# A minibinder for bacterial glucose-1-phosphate adenylyltransferase

Our target comes from bacterial glucose-1-phosphate adenylyltransferase, and its sequence is: MGADYYQTLDDMRQDLKNGIPRVGIGEGSVIRRAIIDKNARIGNGARLLNEAGTVEAESEDKSYYIRDGIIIVPKNAVIKDGTVI

We start from this 63-residue minibinder: EKLKDYNVVVETDGNRILMTYVYDKKGNLVGTKLVNREFDSFDEMFKYAKKIMDGDLKDFDLN

Computed backbone of the complex, before any changes:
Amino acid sequence: MGADYYQTLDDMRQDLKNGIPRVGIGEGSVIRRAIIDKNARIGNGARLLNEAGTVEAESEDKSYYIRDGIIIVPKNAVIKDGTVI
Amino acid sequence: EKLKDYNVVVETDGNRILMTYVYDKKGNLVGTKLVNREFDSFDEMFKYAKKIMDGDLKDFDLN
Repeated sequence: MGADYYQTLDDMRQDLKNGIPRVGIGEGSVIRRAIIDKNARIGNGARLLNEAGTVEAESEDKSYYIRDGIIIVPKNAVIKDGTVI
Repeated sequence: EKLKDYNVVVETDGNRILMTYVYDKKGNLVGTKLVNREFDSFDEMFKYAKKIMDGDLKDFDLN
């Protein structure tokens, strides 16, 4: 179990080096200082930059949170195309 | 080189940090760091993620 888990992580790292697209992040999106949980899907052209400098927040649909200025996209959350945070 | 001029994304699974990614401002992936570490709580995981984000590019495997 543990060895298989580590091998899976190595596969993900290798995929990134081979030019396979970033997991769960749509084309044209820009993300700064974010924690993205498993199976989150970030749409195309999203800007997750927290330029307003919000310290603490919870989005209305609970698709993201801000804690200590850091964006958190929880497990299975969907960030729609063009979302600006 | 400090990460303030880069975009840092931390990939997690619950309280486990899996991998971290560093992108330049043009969106190019310039570094990764395999962490694969389970933390006792979200708070502990968050503290470590923040430490990574406030860290240095030299701590990453560069492309």

The site is an exposed strand edge on the target, running from Arg32 to Lys38. The binder's first strand pairs with it through backbone hydrogen bonds. Alongside, the binder's helix covers a hydrophobic patch formed by target Ile35, Ile70 and Ile72, with target Arg33, Arg67 and Asp68 around the rim.

Every structure and binding effect here is a model prediction, and none is an experimental result. We compare each variant with the incumbent, the best design so far.

## The paired strand and the surrounding sheet

We begin with binder Thr12 to Ile. This first-strand threonine rests against target Ile35, hydrogen-bonds to Asp37, and pairs through its backbone with Ile36 and Lys38. Predicted binding is about the same, so the starting design stays. Isoleucine keeps the pairing and touches Ile35 and Asp37, but the hydrogen bonds from binder residues 12 and 13 to Asp37 disappear. Added packing may offset lost polar contact.

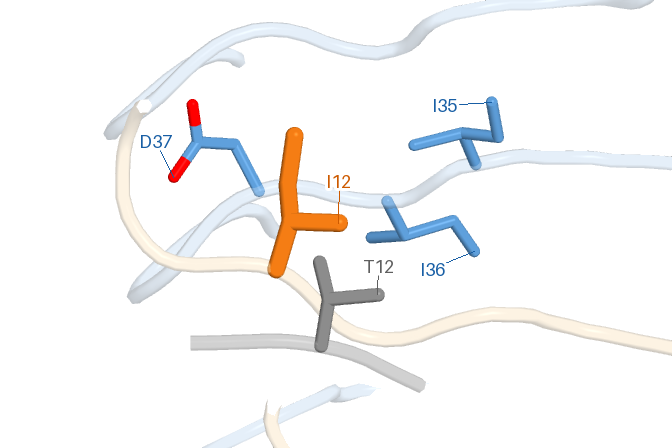
Binder Thr12 to Ile beside target Ile35, Ile36 and Asp37, with the old side chain gray, the new one orange and target residues blue. In every panel, a dashed line is a polar contact in that particular model; some don't hold up in repeat predictions, and the text doesn't count them.

Next is binder Lys25 to Asn, in a loop where the lysine sits near the like charge of target Arg32. The predicted effect is neutral. Asparagine removes that proximity and makes no lasting contact, suggesting that any repulsion costs little.

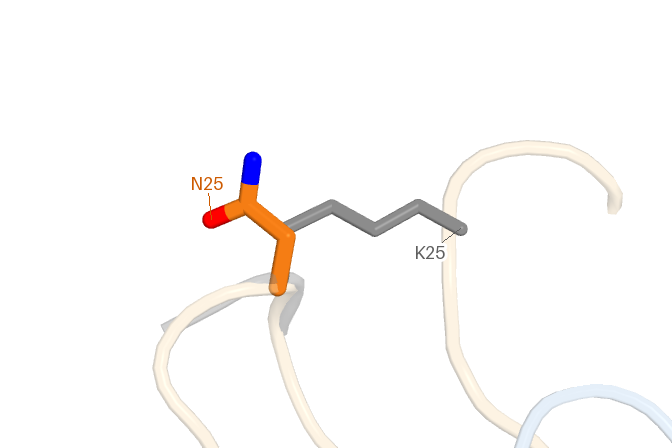
Binder Lys25 to Asn, with the old binder laid onto the new pose and no target residue near enough to draw.

On the fourth strand, binder Asn36 to Glu replaces a residue with no stable target contact. Predicted binding hardly moves. Glutamate finds no partner either, which probably explains why the added charge goes unrewarded.

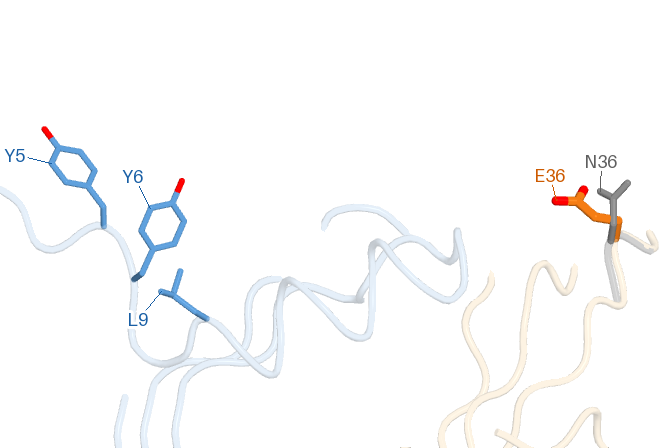
Binder Asn36 to Glu, shown with target Tyr5, Tyr6 and Leu9.

Binder Arg16 to Lys keeps the charge of a second-strand residue that has no regular partner on the target. Here the predicted effect is negligible. The binder shifts its pose, but lysine is just as unengaged.

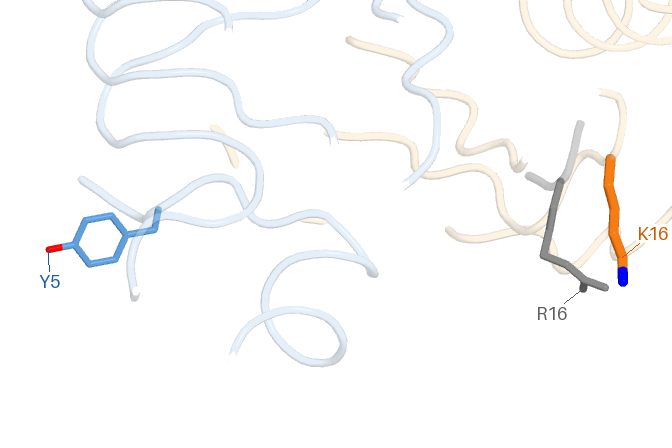
Binder Arg16 to Lys, shown with target Tyr5.

Now consider binder Leu34 to Phe, on the third strand, where leucine makes no consistent target contact. Predicted binding stays level. The ring grazes target Leu9, while binder Met19 meets target Met12 and binder Tyr21 meets target Arg22. These peripheral contacts apparently add little.

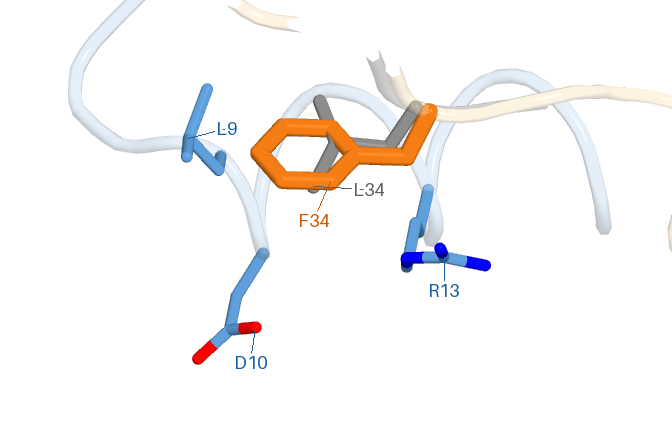
Binder Leu34 to Phe, shown with target Leu9, Asp10 and Arg13.

## The helix and the strands

In the helix, we take binder Met53 to Leu. Methionine lies against target Arg33, Ala34 and Ile70. The predicted effect is again neutral. Leucine gives up Ala34, keeps the other neighbors and adds a backbone hydrogen bond to Arg33, while binder Lys50 settles against target Asp68. Either hydrophobic side chain seems to suit this spot.

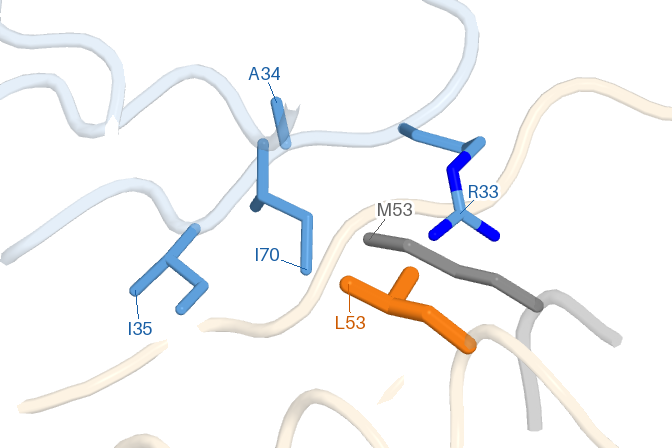
Binder Met53 to Leu among target Arg33, Ala34, Ile35 and Ile70.

Binder Thr12 to Ala trims the side chain that touches target Ile35 and hydrogen-bonds to Asp37. Predicted binding is essentially unchanged. Those contacts vanish, as does the backbone hydrogen bond from binder Asp13 to Asp37, yet pairing with target Ile36 and Lys38 survives. In this design, the backbone may be doing most of the work at position 12.

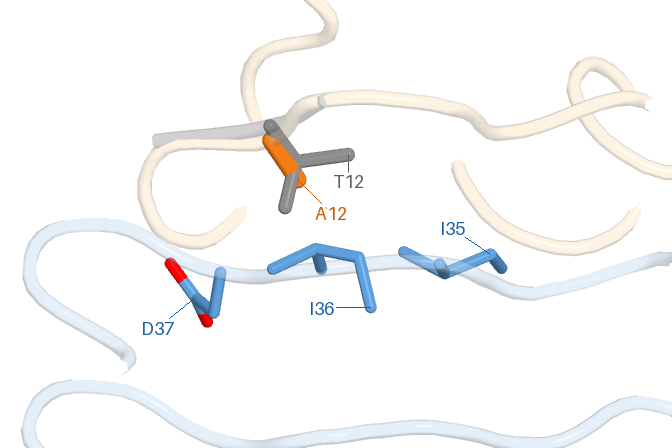
Binder Thr12 to Ala beside target Ile35, Ile36 and Asp37.

With binder Lys33 to Gly, we remove a third-strand side chain that holds no steady contact with the target. The predicted effect is close to nil. Glycine contacts nothing, the pose moves, and binder Val10 loses touch with target Ile35. Glycine often loosens strands, but no penalty emerges here.

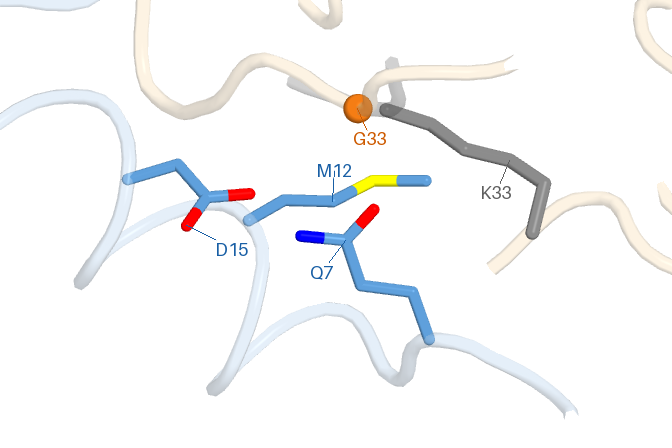
Binder Lys33 to Gly near target Gln7, Met12 and Asp15, with the old binder laid onto the new pose.

Binder Phe46 to Val replaces a helix ring that spans target Ile35, Arg67, Asp68, Ile70 and Ile72. Predicted binding comes out about even. Valine only brushes the isoleucines, and the contacts do not explain why losing so much packing is tolerated.

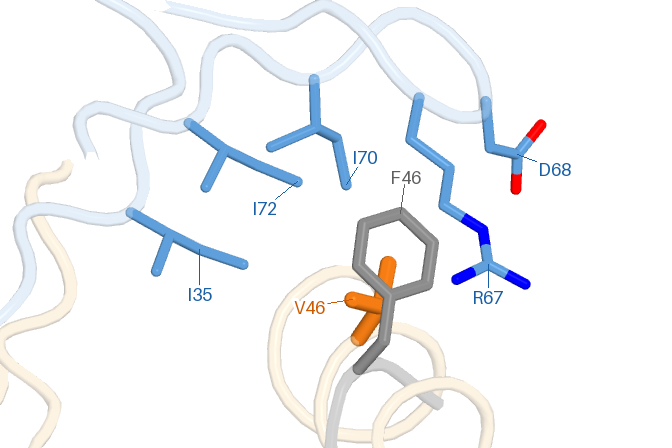
Binder Phe46 to Val facing target Ile35, Arg67, Asp68, Ile70 and Ile72.

## The margins of the interface

Binder Leu34 to Lys puts a charge where the third-strand leucine has no firm target contact. The predicted effect is neutral. Although the pose changes, lysine finds no partner. Taken with phenylalanine, this suggests that the position is indifferent to quite different chemistries.

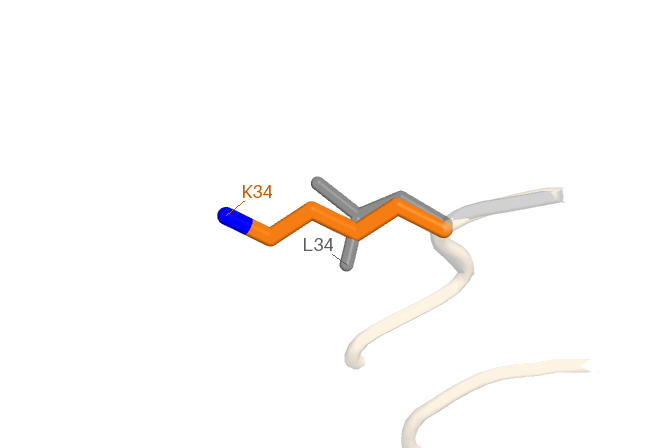
Binder Leu34 to Lys, with the old binder laid onto the new pose and no target residue within drawing range.

On the second strand, binder Tyr21 to Trp enlarges a ring that just reaches target Leu16. Predicted binding holds steady. Tryptophan makes fuller contact with Leu16 and also meets target Arg22, so extra surface on this flank seems to count for little.

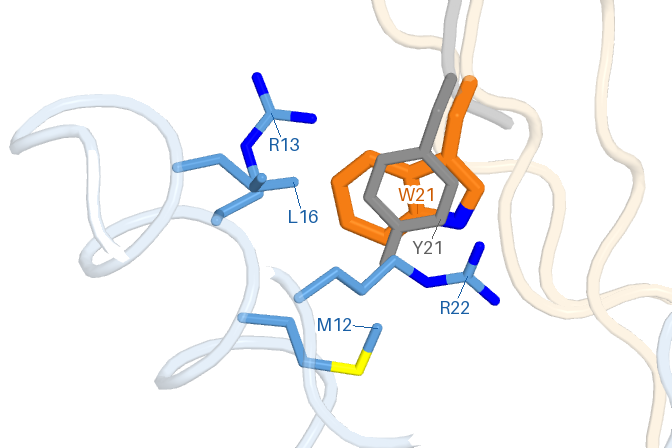
Binder Tyr21 to Trp, shown with target Met12, Arg13, Leu16 and Arg22.

Near the end of the chain, binder Asp61 to Ala removes a loop charge with no persistent target partner. There is no appreciable predicted effect. Alanine also stays clear of the target, as we might expect outside the interface.

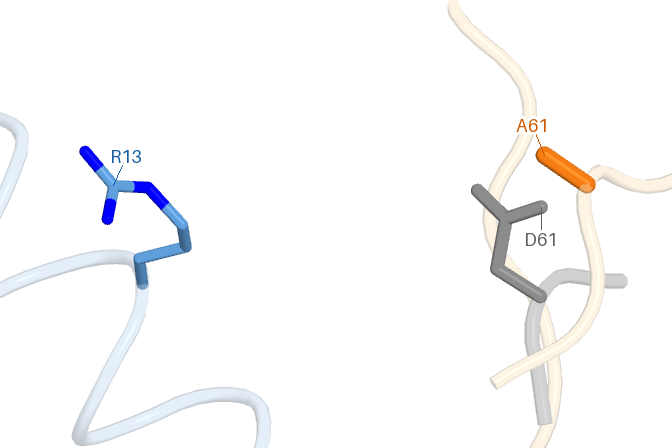
Binder Asp61 to Ala, shown with target Arg13.

Binder Leu29 to Met alters another loop residue lacking a stable target contact. Predicted binding is much as before. Methionine gains no partner, though binder Tyr21 again meets target Arg22, apparently to little effect. The starting design is still the incumbent.

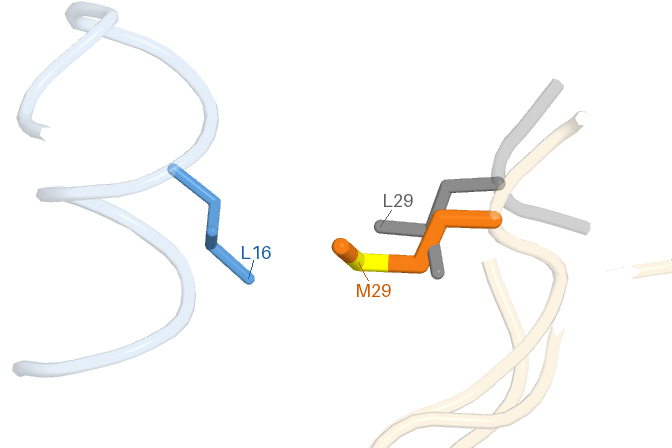
Binder Leu29 to Met, shown with target Leu16.

## Around target Ile35

In the middle of the paired strand, we try binder Val10 to Thr. Valine pairs through its backbone with target Ala34 and Ile36, and its side chain leans on Ile35. Predicted binding is stronger, and this variant becomes the incumbent.

Threonine, similarly branched and well suited to strands, keeps the same contacts. Elsewhere, binder Thr12 and Asp13 lose their hydrogen bonds to target Asp37. Binder Lys50 trades its salt bridge with target Asp68 for packing and comes near the like charge of target Arg33. These changes offer no clear explanation for the gain.

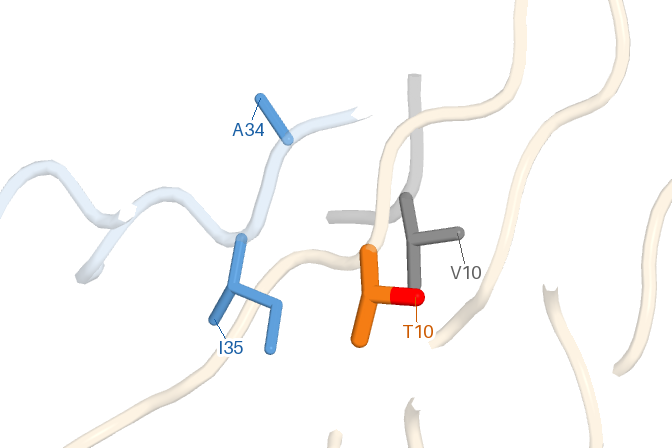
Binder Val10 to Thr beside target Ala34 and Ile35.

With Thr10 in place, we revisit binder Thr12 to Ile. Thr12 now touches target Ile35 and pairs with Ile36 and Lys38, without a hydrogen bond to Asp37. The predicted effect is positive, and the incumbent now carries both substitutions.

Isoleucine retains those contacts and adds packing against Asp37. The pose shifts, binder Asp13 gains a salt bridge with target Lys38, and binder Met53 reaches target Ile35. Why was this substitution neutral earlier? Perhaps it then had hydrogen bonds to sacrifice, whereas now they are already gone. Alanine also lost them without penalty, however, so the new pose may matter as well.

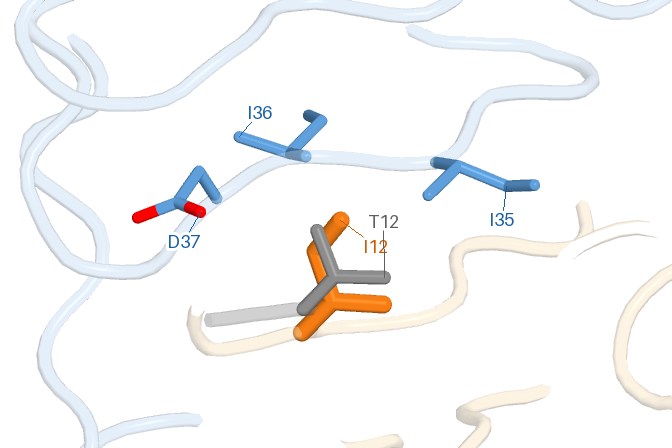
Binder Thr12 to Ile in the Thr10 design, beside target Ile35, Ile36 and Asp37.

Back in the helix, binder Phe46 to Leu replaces the ring covering target Ile35, Arg67, Asp68, Ile70 and Ile72. Predicted binding is weaker, so we keep phenylalanine.

Leucine only skims Ile35, Arg67 and Ile70. The pose moves, breaking the salt bridges from binder Asp13 to target Lys38 and from binder Asp43 to target Arg67, and binder Met53 leaves Ile35. Since the smaller valine was tolerated in the starting design, size alone cannot explain this. The ring may matter specifically in the arrangement adopted with Thr10 and Ile12.

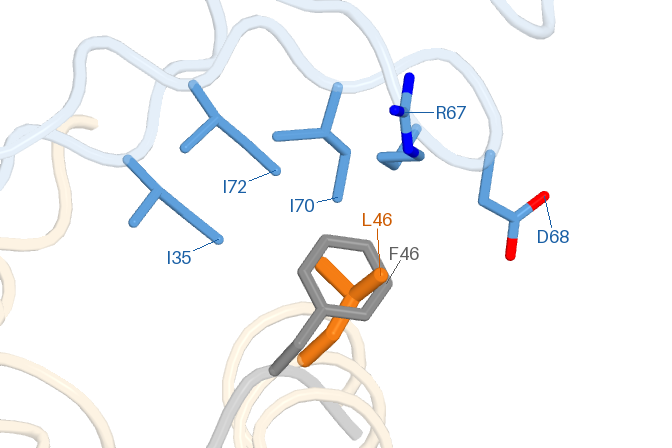
Binder Phe46 to Leu facing target Ile35, Arg67, Asp68, Ile70 and Ile72.

## The whole interface

The best design overall combines Val10 to Thr with Thr12 to Ile. Its predicted binding is far stronger than that of the starting design, and its interface is modelled with confidence.

Its sequence is: EKLKDYNVVTEIDGNRILMTYVYDKKGNLVGTKLVNREFDSFDEMFKYAKKIMDGDLKDFDLN

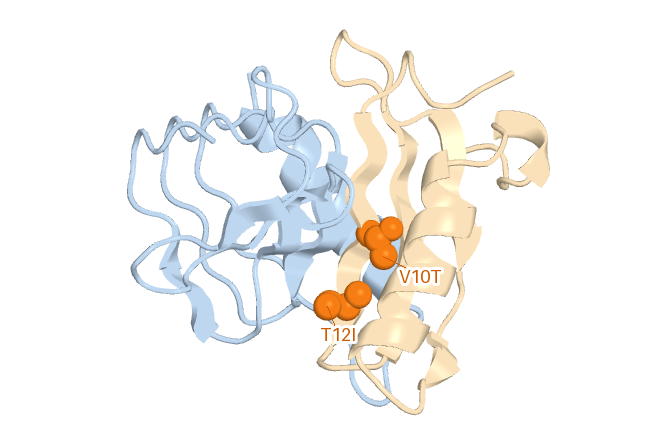
The final complex, with the target pale blue, the binder pale orange and side chains that differ from the start as orange spheres.

So what does this target want? The predictions favor a strand whose backbone pairs with the target's edge through binder positions 8, 10 and 12. They favor small, branched, polar threonine at 10 and, in its company, hydrophobic isoleucine at 12.

On the helix, the favored design keeps aromatic Phe46 over the isoleucine patch, with hydrophobic Phe42, Ala49 and Met53 around it. Acidic binder residues meet the basic rim: Asp13 with target Lys38 and Lys75, Asp43 with Arg67, and Asp54 with Arg33. Those acids are never substituted, so their individual worth is untested.

The predictions give little reason to add bulk or alter charge at the margins. They argue against swapping Phe46 for leucine once Thr10 and Ile12 are present, and against assuming that a substitution neutral in one design will be neutral in the next.